The target was the small subunit of pivaloyl-CoA mutase.

Target sequence: MSSDAMNAPRRGNMNTKNQRIVLAKVGLDGHDRGIKVVARALRDAGFEVIYPGLWLSPEAVVRVVAEEDAPWLGISLLSGTHLVLVPKVLELLRQQGLSHVRVVVGGTIPEEDVAPLLACGVAKVFGPGSSLADIVSYFKSEAYHERTRCNSG

Starting binder sequence: GFEAERDEAMADLEVIAQRMMQIYARTGELDVAAYDRFRAYATAVDEATPEEFRELMRYVSLERLRELARVARTGSDEEVQAAFLAVFGQ

This is the structural model for those sequences.
């Protein structure tokens, strides 16, 4: 049945098709035009991007991820709360049976905090030197691997 | 004018949001429903036309946002939480 019309929708356009990403800004300064630029670039690359608005609490972020059944969560944070709020998001995901959701963190993250974030289960950290192209390339590469795994298995 | 007042409102809302998340990170305490109402209000302000903005300022005035932001900058955690709930807690 793998090639039948029952399973056909959403096939065949791009490696990134049907990958849903929630992009959220958590505990930070004003509305973030940078995250909207990232959202647009990811949409142009074929991702389905949900931007649920401003300044989500960890609880609100996880609620959106659950409601959208999104396999990806990108969190943009300012320094100062990330070592507490990101682990809180990860714990809430675990509590709701969403440990499969891959979490990516960006923002003004000090270099010394990258390793602790990765150790708590963050899949990738984009520091202040990361370009838009680096972010898009990361998601495209990961979506290709995910799509290839699903198609072959 | 409208743009200057909206920008002022958004700056104050940002100060409030940052302080509330700092308190949550430190204490583990957050009234999630009130915070969700705050976020909905902030989103509406950010996306408002001039007419919508005037309506929003009737519910929570620019003066009231300035005062809450001042409390967020200078108050104790308890003072900030109480002031926040007075505006967004119903």
């Amino acid at each position: 049945m793998s090639s039948d019309a029952m399973n056909a929708p959403r096939r065949g356009n791009m490696n990134t098709k049907n990958q849903r990403i929630v992009l959220a800004k958590v505990g930070l300064d004003g509305h973030d035009r940078g995250i909207k630029v990232v959202a647009r670039a990811l949409r142009d690359a074929g991702f389905e991007v949900i931007y649920p608005g401003l300044w989500l609490s960890p609880e609100a972020v996880v609620r959106v991820v659950a409601e959208e059944d999104a396999p990806w969560l990108g969190i943009s944070l300012l320094s100062g709360t990330h070592l507490v709020l990101v682990p809180k998001v990860l714990e809430l995901l675990r509590q709701q049976g969403l440990s499969h959701v891959r979490v990516v963190v960006g923002g003004t993250i000090p270099e010394e905090d990258v390793a602790p974030l990765l150790a708590c289960g963050v899949a990738k950290v984009f520091g202040p030197g990361s370009s838009l192209a680096d972010i898009v390339s990361y998601f495209k590469s990961e979506a290709y691997h995910e799509r290839t795994r699903c198609n072959s298995g | 004018g409208f743009e200057a007042e909206r920008d002022e409102a958004m700056a104050d809302l940002e100060v409030i949001a940052q302080r509330m998340m700092q308190i949550y990170a430190r204490t583990g305490e957050l009234d999630v429903a009130a915070y969700d109402r705050f976020r909905a209000y902030a989103t509406a302000v950010d996306e408002a036309t001039p007419e919508e903005f005037r309506e929003l300022m009737r519910y929570v005035s620019l003066e009231r946002l300035r005062e809450l932001a001042r409390v967020a900058r200078t108050g104790s955690d308890e003072e900030v939480q109480a002031a926040f709930l007075a505006v967004f807690g119903q």

All structures and binding effects here were computed rather than measured, and they may be mistaken.

The first variant carried the binder mutation Val32Leu, in helix 2, and predicted affinity rose. Valine had only grazed target Glu59, whereas leucine rested against it, probably thanks to its longer reach. Binder Ala25 also gained contact with target Thr81. This variant became the current lead.

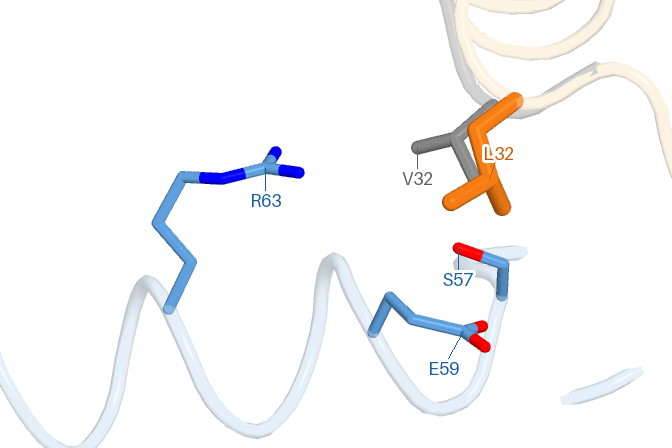
Val32Leu near target Ser57, Glu59 and Arg63, with the old side chain in gray, the new one in orange and target residues in blue. The close-ups each come from a single predicted structure, whose polar contacts are dashed; some don't hold up in repeat predictions, and the text doesn't count them.

Asp36Gly, in helix 2, ranked lower than the current lead and was dropped. Glycine could not replace the aspartate's salt bridge to target Arg63, and may also have loosened the helix. The contacts of binder Ala25 with target Thr81 and binder Leu32 with target Glu59 disappeared too.

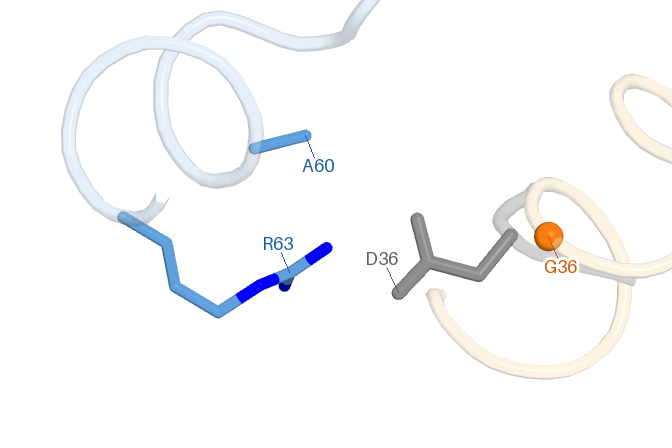
Asp36Gly with target Ala60 and Arg63.

Leu32Ser was expected to reduce affinity. The small, polar serine lost touch with target Glu59, supporting the idea that this position needed length to reach the target. Leucine stayed.

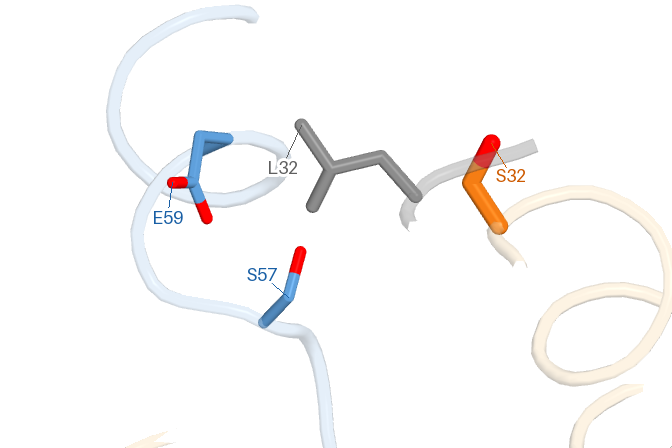
Leu32Ser with target Ser57 and Glu59.

With Ala17Gly, in helix 1, predicted affinity fell sharply. Alanine's methyl group had lain against target Trp55, and the variant could not be placed on the target reliably, so its contacts were unknown. Lost nonpolar contact and a more flexible helix were both plausible causes. Alanine was retained.

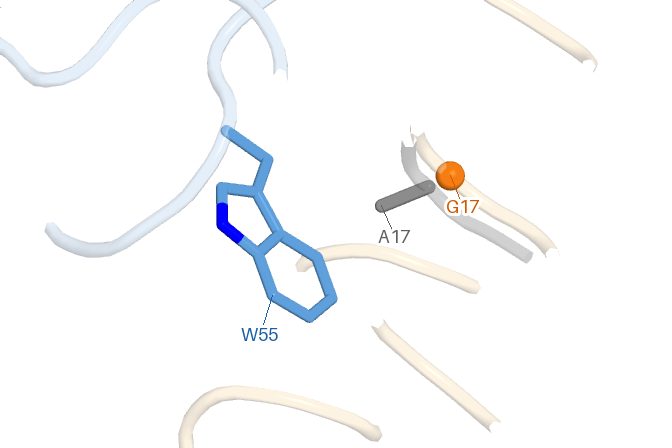
Ala17Gly with target Trp55.

Arg39Val, in helix 2, was predicted to be advantageous and entered the current lead. Arginine had touched target Trp55 and Leu56 and hydrogen-bonded to the backbone of target Leu54, while valine kept only the Leu56 contact. Those losses did not explain the gain. Removing a bulky cation may have helped, since the arginine had sat near the like charge of target Arg63 in the starting design.

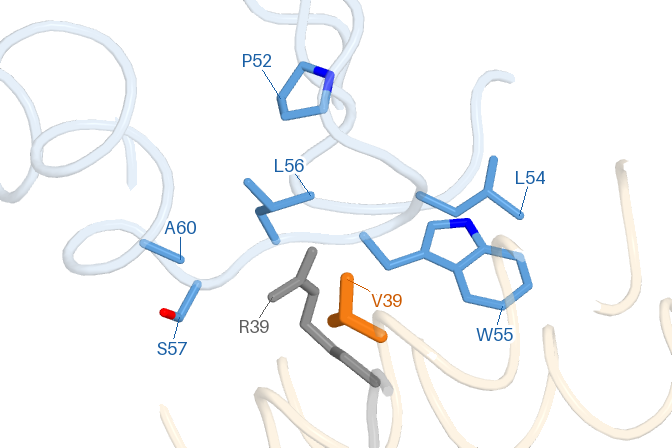
Arg39Val with target Pro52, Leu54, Trp55, Leu56, Ser57 and Ala60.

Thr43Ser, in helix 2, left predicted affinity about the same. Threonine had hydrogen-bonded to the backbone of target Leu54, whereas serine merely brushed target Gly53 and Leu54. That bond apparently mattered little in this setting. Threonine remained.

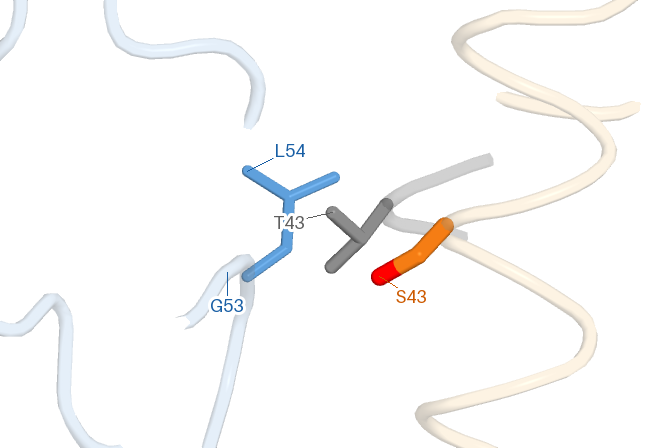
Thr43Ser with target Gly53 and Leu54.

The next variant combined Tyr35Phe and Asp46Leu, both in helix 2, and ranked far lower. Phenylalanine still met target Ser57 but lacked the hydroxyl that had bonded to the backbone of target Trp55. Leucine still met target Leu54 but gave up the salt bridge to target Lys36. Binder Val39 also parted from target Leu56. Either polar loss could have been costly, and their effects could not be separated. Neither mutation was kept.

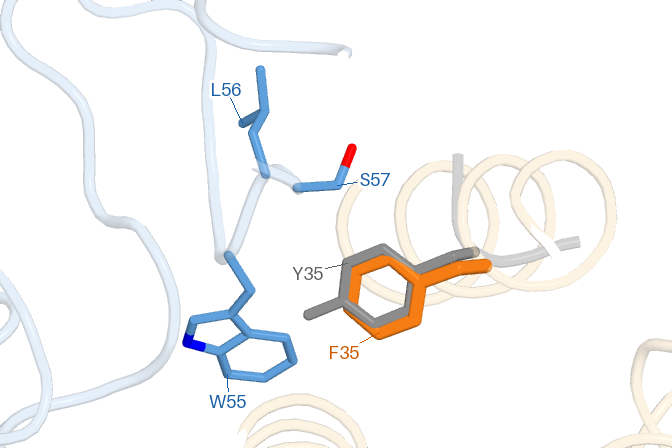
Tyr35Phe with target Trp55, Leu56 and Ser57.

Asp46Glu was predicted to be tolerated, with no clear gain, and was not adopted. Glutamate preserved both the salt bridge to target Lys36 and the contact with target Leu54. Its longer chain brought negative charge close to target Asp32, at no evident net cost.

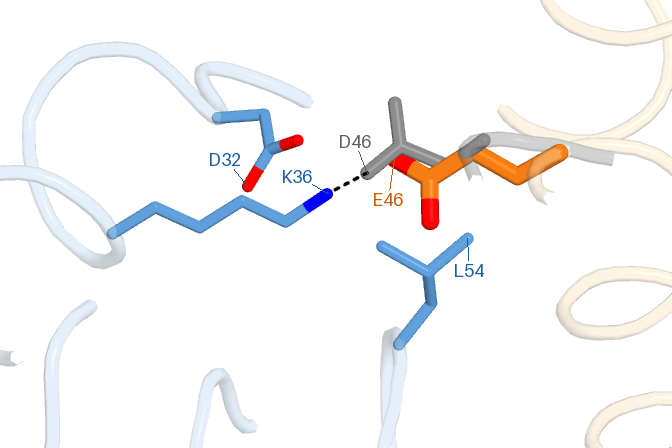
Asp46Glu with target Asp32, Lys36 and Leu54.

In helix 5, Asp77Glu ranked level with the current lead. Neither acid engaged the target consistently and the charge was conserved, which fitted a neutral result. Aspartate stayed.

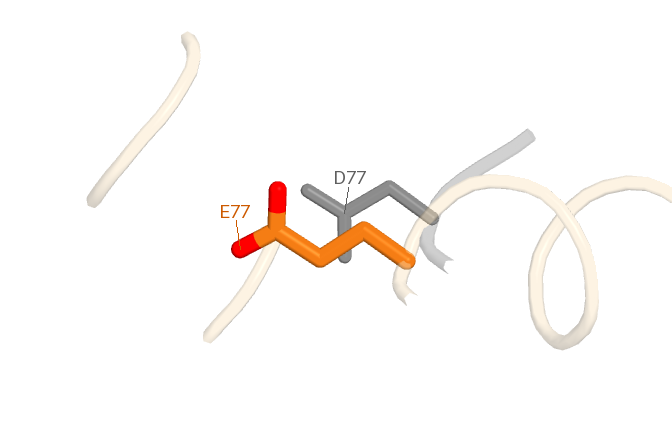
Asp77Glu, with no target residue close enough to be drawn.

Glu47Asp, in helix 2, made little difference to predicted affinity. Aspartate formed a salt bridge with target Lys36 where glutamate had made no lasting contact. Binder Asp46 already paired with that lysine in the current lead, so another partner may have been redundant. Glutamate was retained.

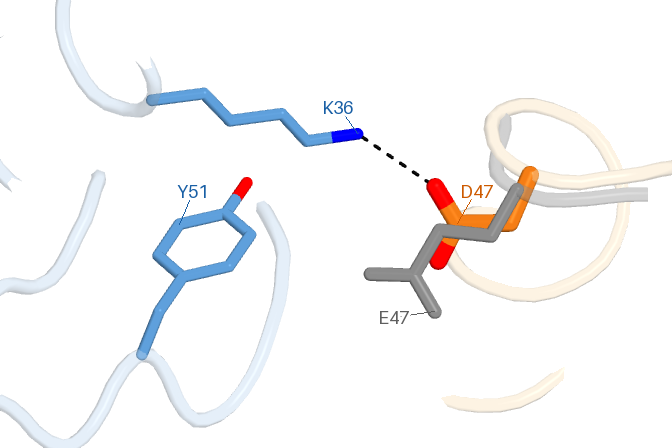
Glu47Asp with target Lys36 and Tyr51.

Ala33Lys, also in helix 2, was predicted to be neutral and was set aside. Although the position adjoined binder Leu32, neither alanine nor the long, charged lysine settled against the target.

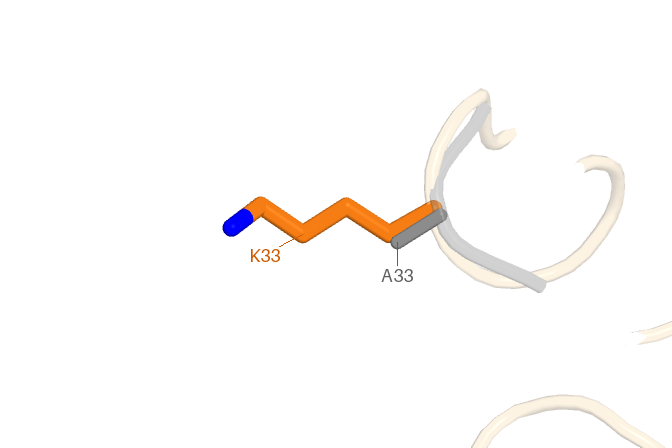
Ala33Lys, with no target residue near enough to appear.

Predicted affinity held steady with Glu14Ala, in helix 1. Glutamate had leaned on target Leu28 and Trp55, and alanine reached only Trp55. This suggested that the acidic end of the side chain was dispensable. The current lead kept glutamate.

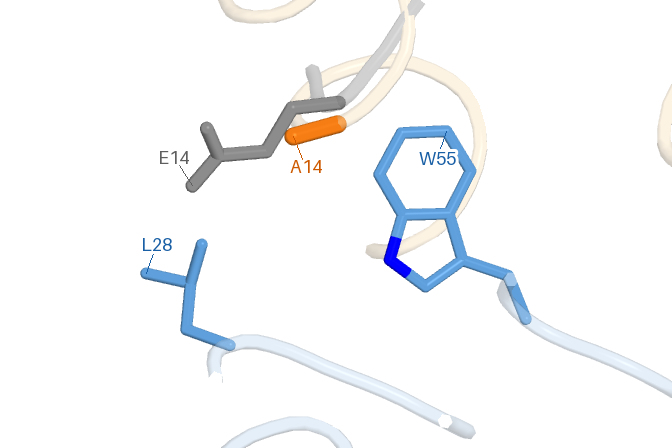
Glu14Ala with target Leu28 and Trp55.

Asp12Asn in helix 1 and Val39Ser in helix 2 were together expected to enhance affinity, and both were carried forward. Binder position 12 made no stable target contact before or after. Serine traded valine's contact with target Leu56 for a hydrogen bond to the backbone of target Leu54, and binder Glu47 gained a salt bridge to target Lys36. Serine may have helped by restoring the bond arginine once made, without its bulk or charge, but neither mutation was tested alone.

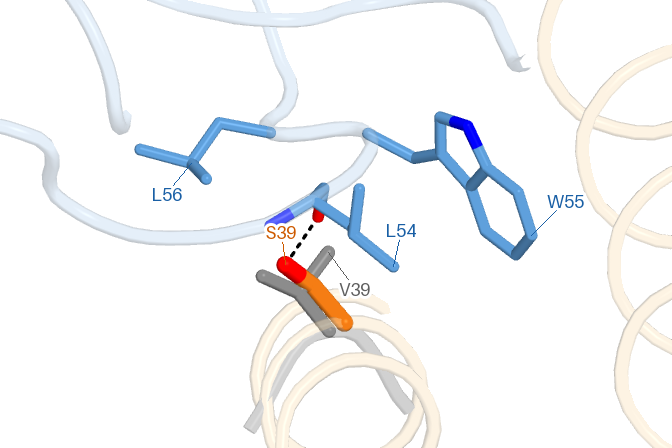
Val39Ser with target Leu54, Trp55 and Leu56.

Ala25Leu, in helix 1, was predicted to be damaging and was discarded. Alanine had nestled against target Thr81, Val84 and Leu85, while leucine lost Thr81. The larger side chain probably fitted this close approach less well, despite being more hydrophobic.

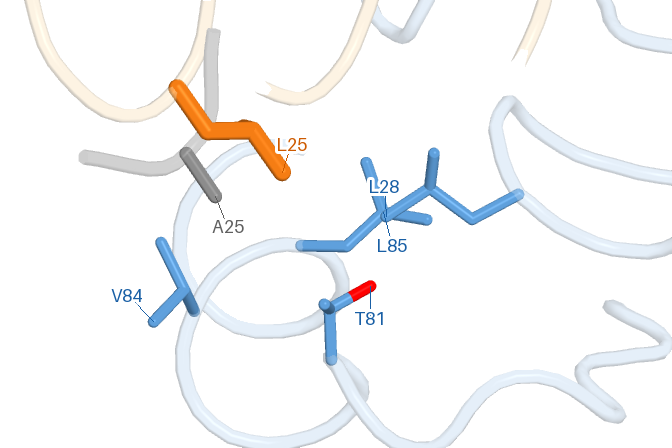
Ala25Leu with target Leu28, Thr81, Val84 and Leu85.

When Leu13Val in helix 1 was paired with Asp36Gly, predicted affinity fell. Valine maintained leucine's contact with target Trp55, but glycine again removed the salt bridge to target Arg63. Binder Phe38 also lost target Trp55, and binder Glu47 lost target Lys36. Asp36Gly had ranked lower on its own, making it a likely contributor, while the effect of valine remained unresolved. Both were dropped.

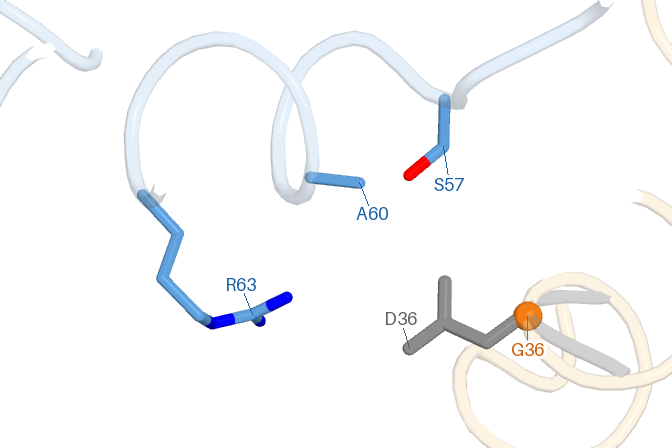
Asp36Gly with target Ser57, Ala60 and Arg63.

A variant with Leu13Phe and Tyr24Pro, both in helix 1, ranked much lower and was not kept. Phenylalanine still touched target Trp55, as binder Met21 now did too. Proline lost the tyrosine's contacts with target Pro58, Glu59 and Lys88, including the hydrogen bond to Glu59, and binder Ala25 came away from target Thr81, Val84 and Leu85. Distortion of the helix by proline seemed a likely explanation, though the pairing left this unproven.

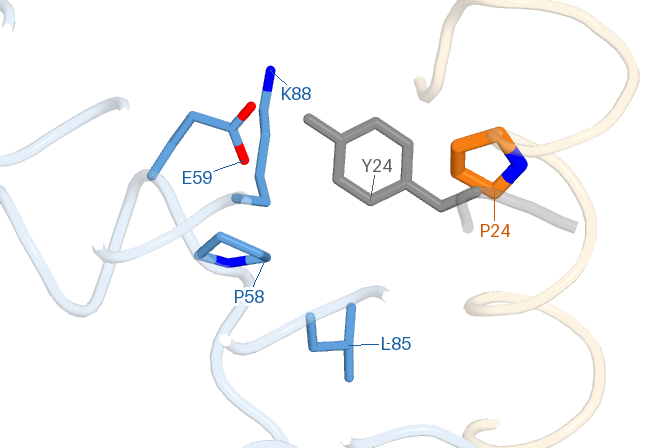
Tyr24Pro with target Pro58, Glu59, Leu85 and Lys88.

The best design overall carried Asp12Asn, Val32Leu and Arg39Ser, with the serine reached by way of valine. It ranked far higher than the starting binder, and its interface was predicted with confidence.

Final binder sequence: GFEAERDEAMANLEVIAQRMMQIYARTGELDLAAYDRFSAYATAVDEATPEEFRELMRYVSLERLRELARVARTGSDEEVQAAFLAVFGQ

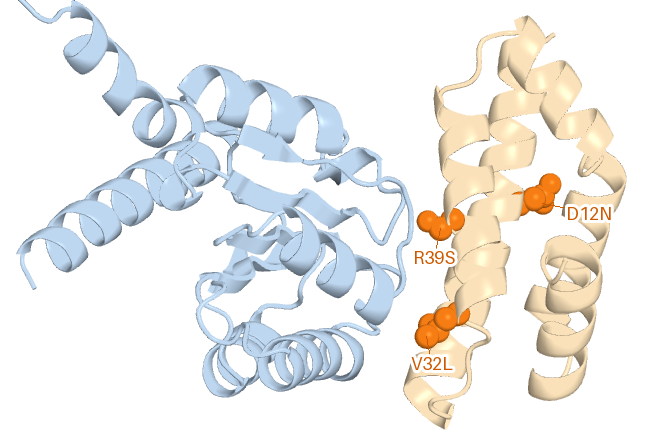
The whole final complex, with the target in pale blue, the binder in pale orange and side chains that differ from the start as orange spheres.

The predictions favored a binder that surrounded target Trp55 with largely nonpolar side chains: Met10, Leu13 and Ala17 from helix 1, and Tyr35, Phe38 and Ala42 from helix 2. Further along helix 1, they preferred a small Ala25 against target Thr81, Val84 and Leu85. On helix 2, they favored a leucine at 32 long enough to reach target Glu59, an acid at 36 facing target Arg63, and a small, uncharged residue at 39.

Support for other features came from paired mutations and was less certain. These were the ring and hydroxyl of binder Tyr24 near target Pro58 and Glu59, hydroxyls at binder positions 35 and 39 bonding to the target backbone, and an acid near target Lys36, whose final partner was binder Glu47.

The predictions argued against glycine at binder positions 17 and 36, serine at 32, leucine at 25, probably proline at 24, and removing the polar groups at 35 and 46 together. The single mutations tried at 14, 33, 43, 46, 47 and 77 were predicted to be tolerated but offered no clear advantage.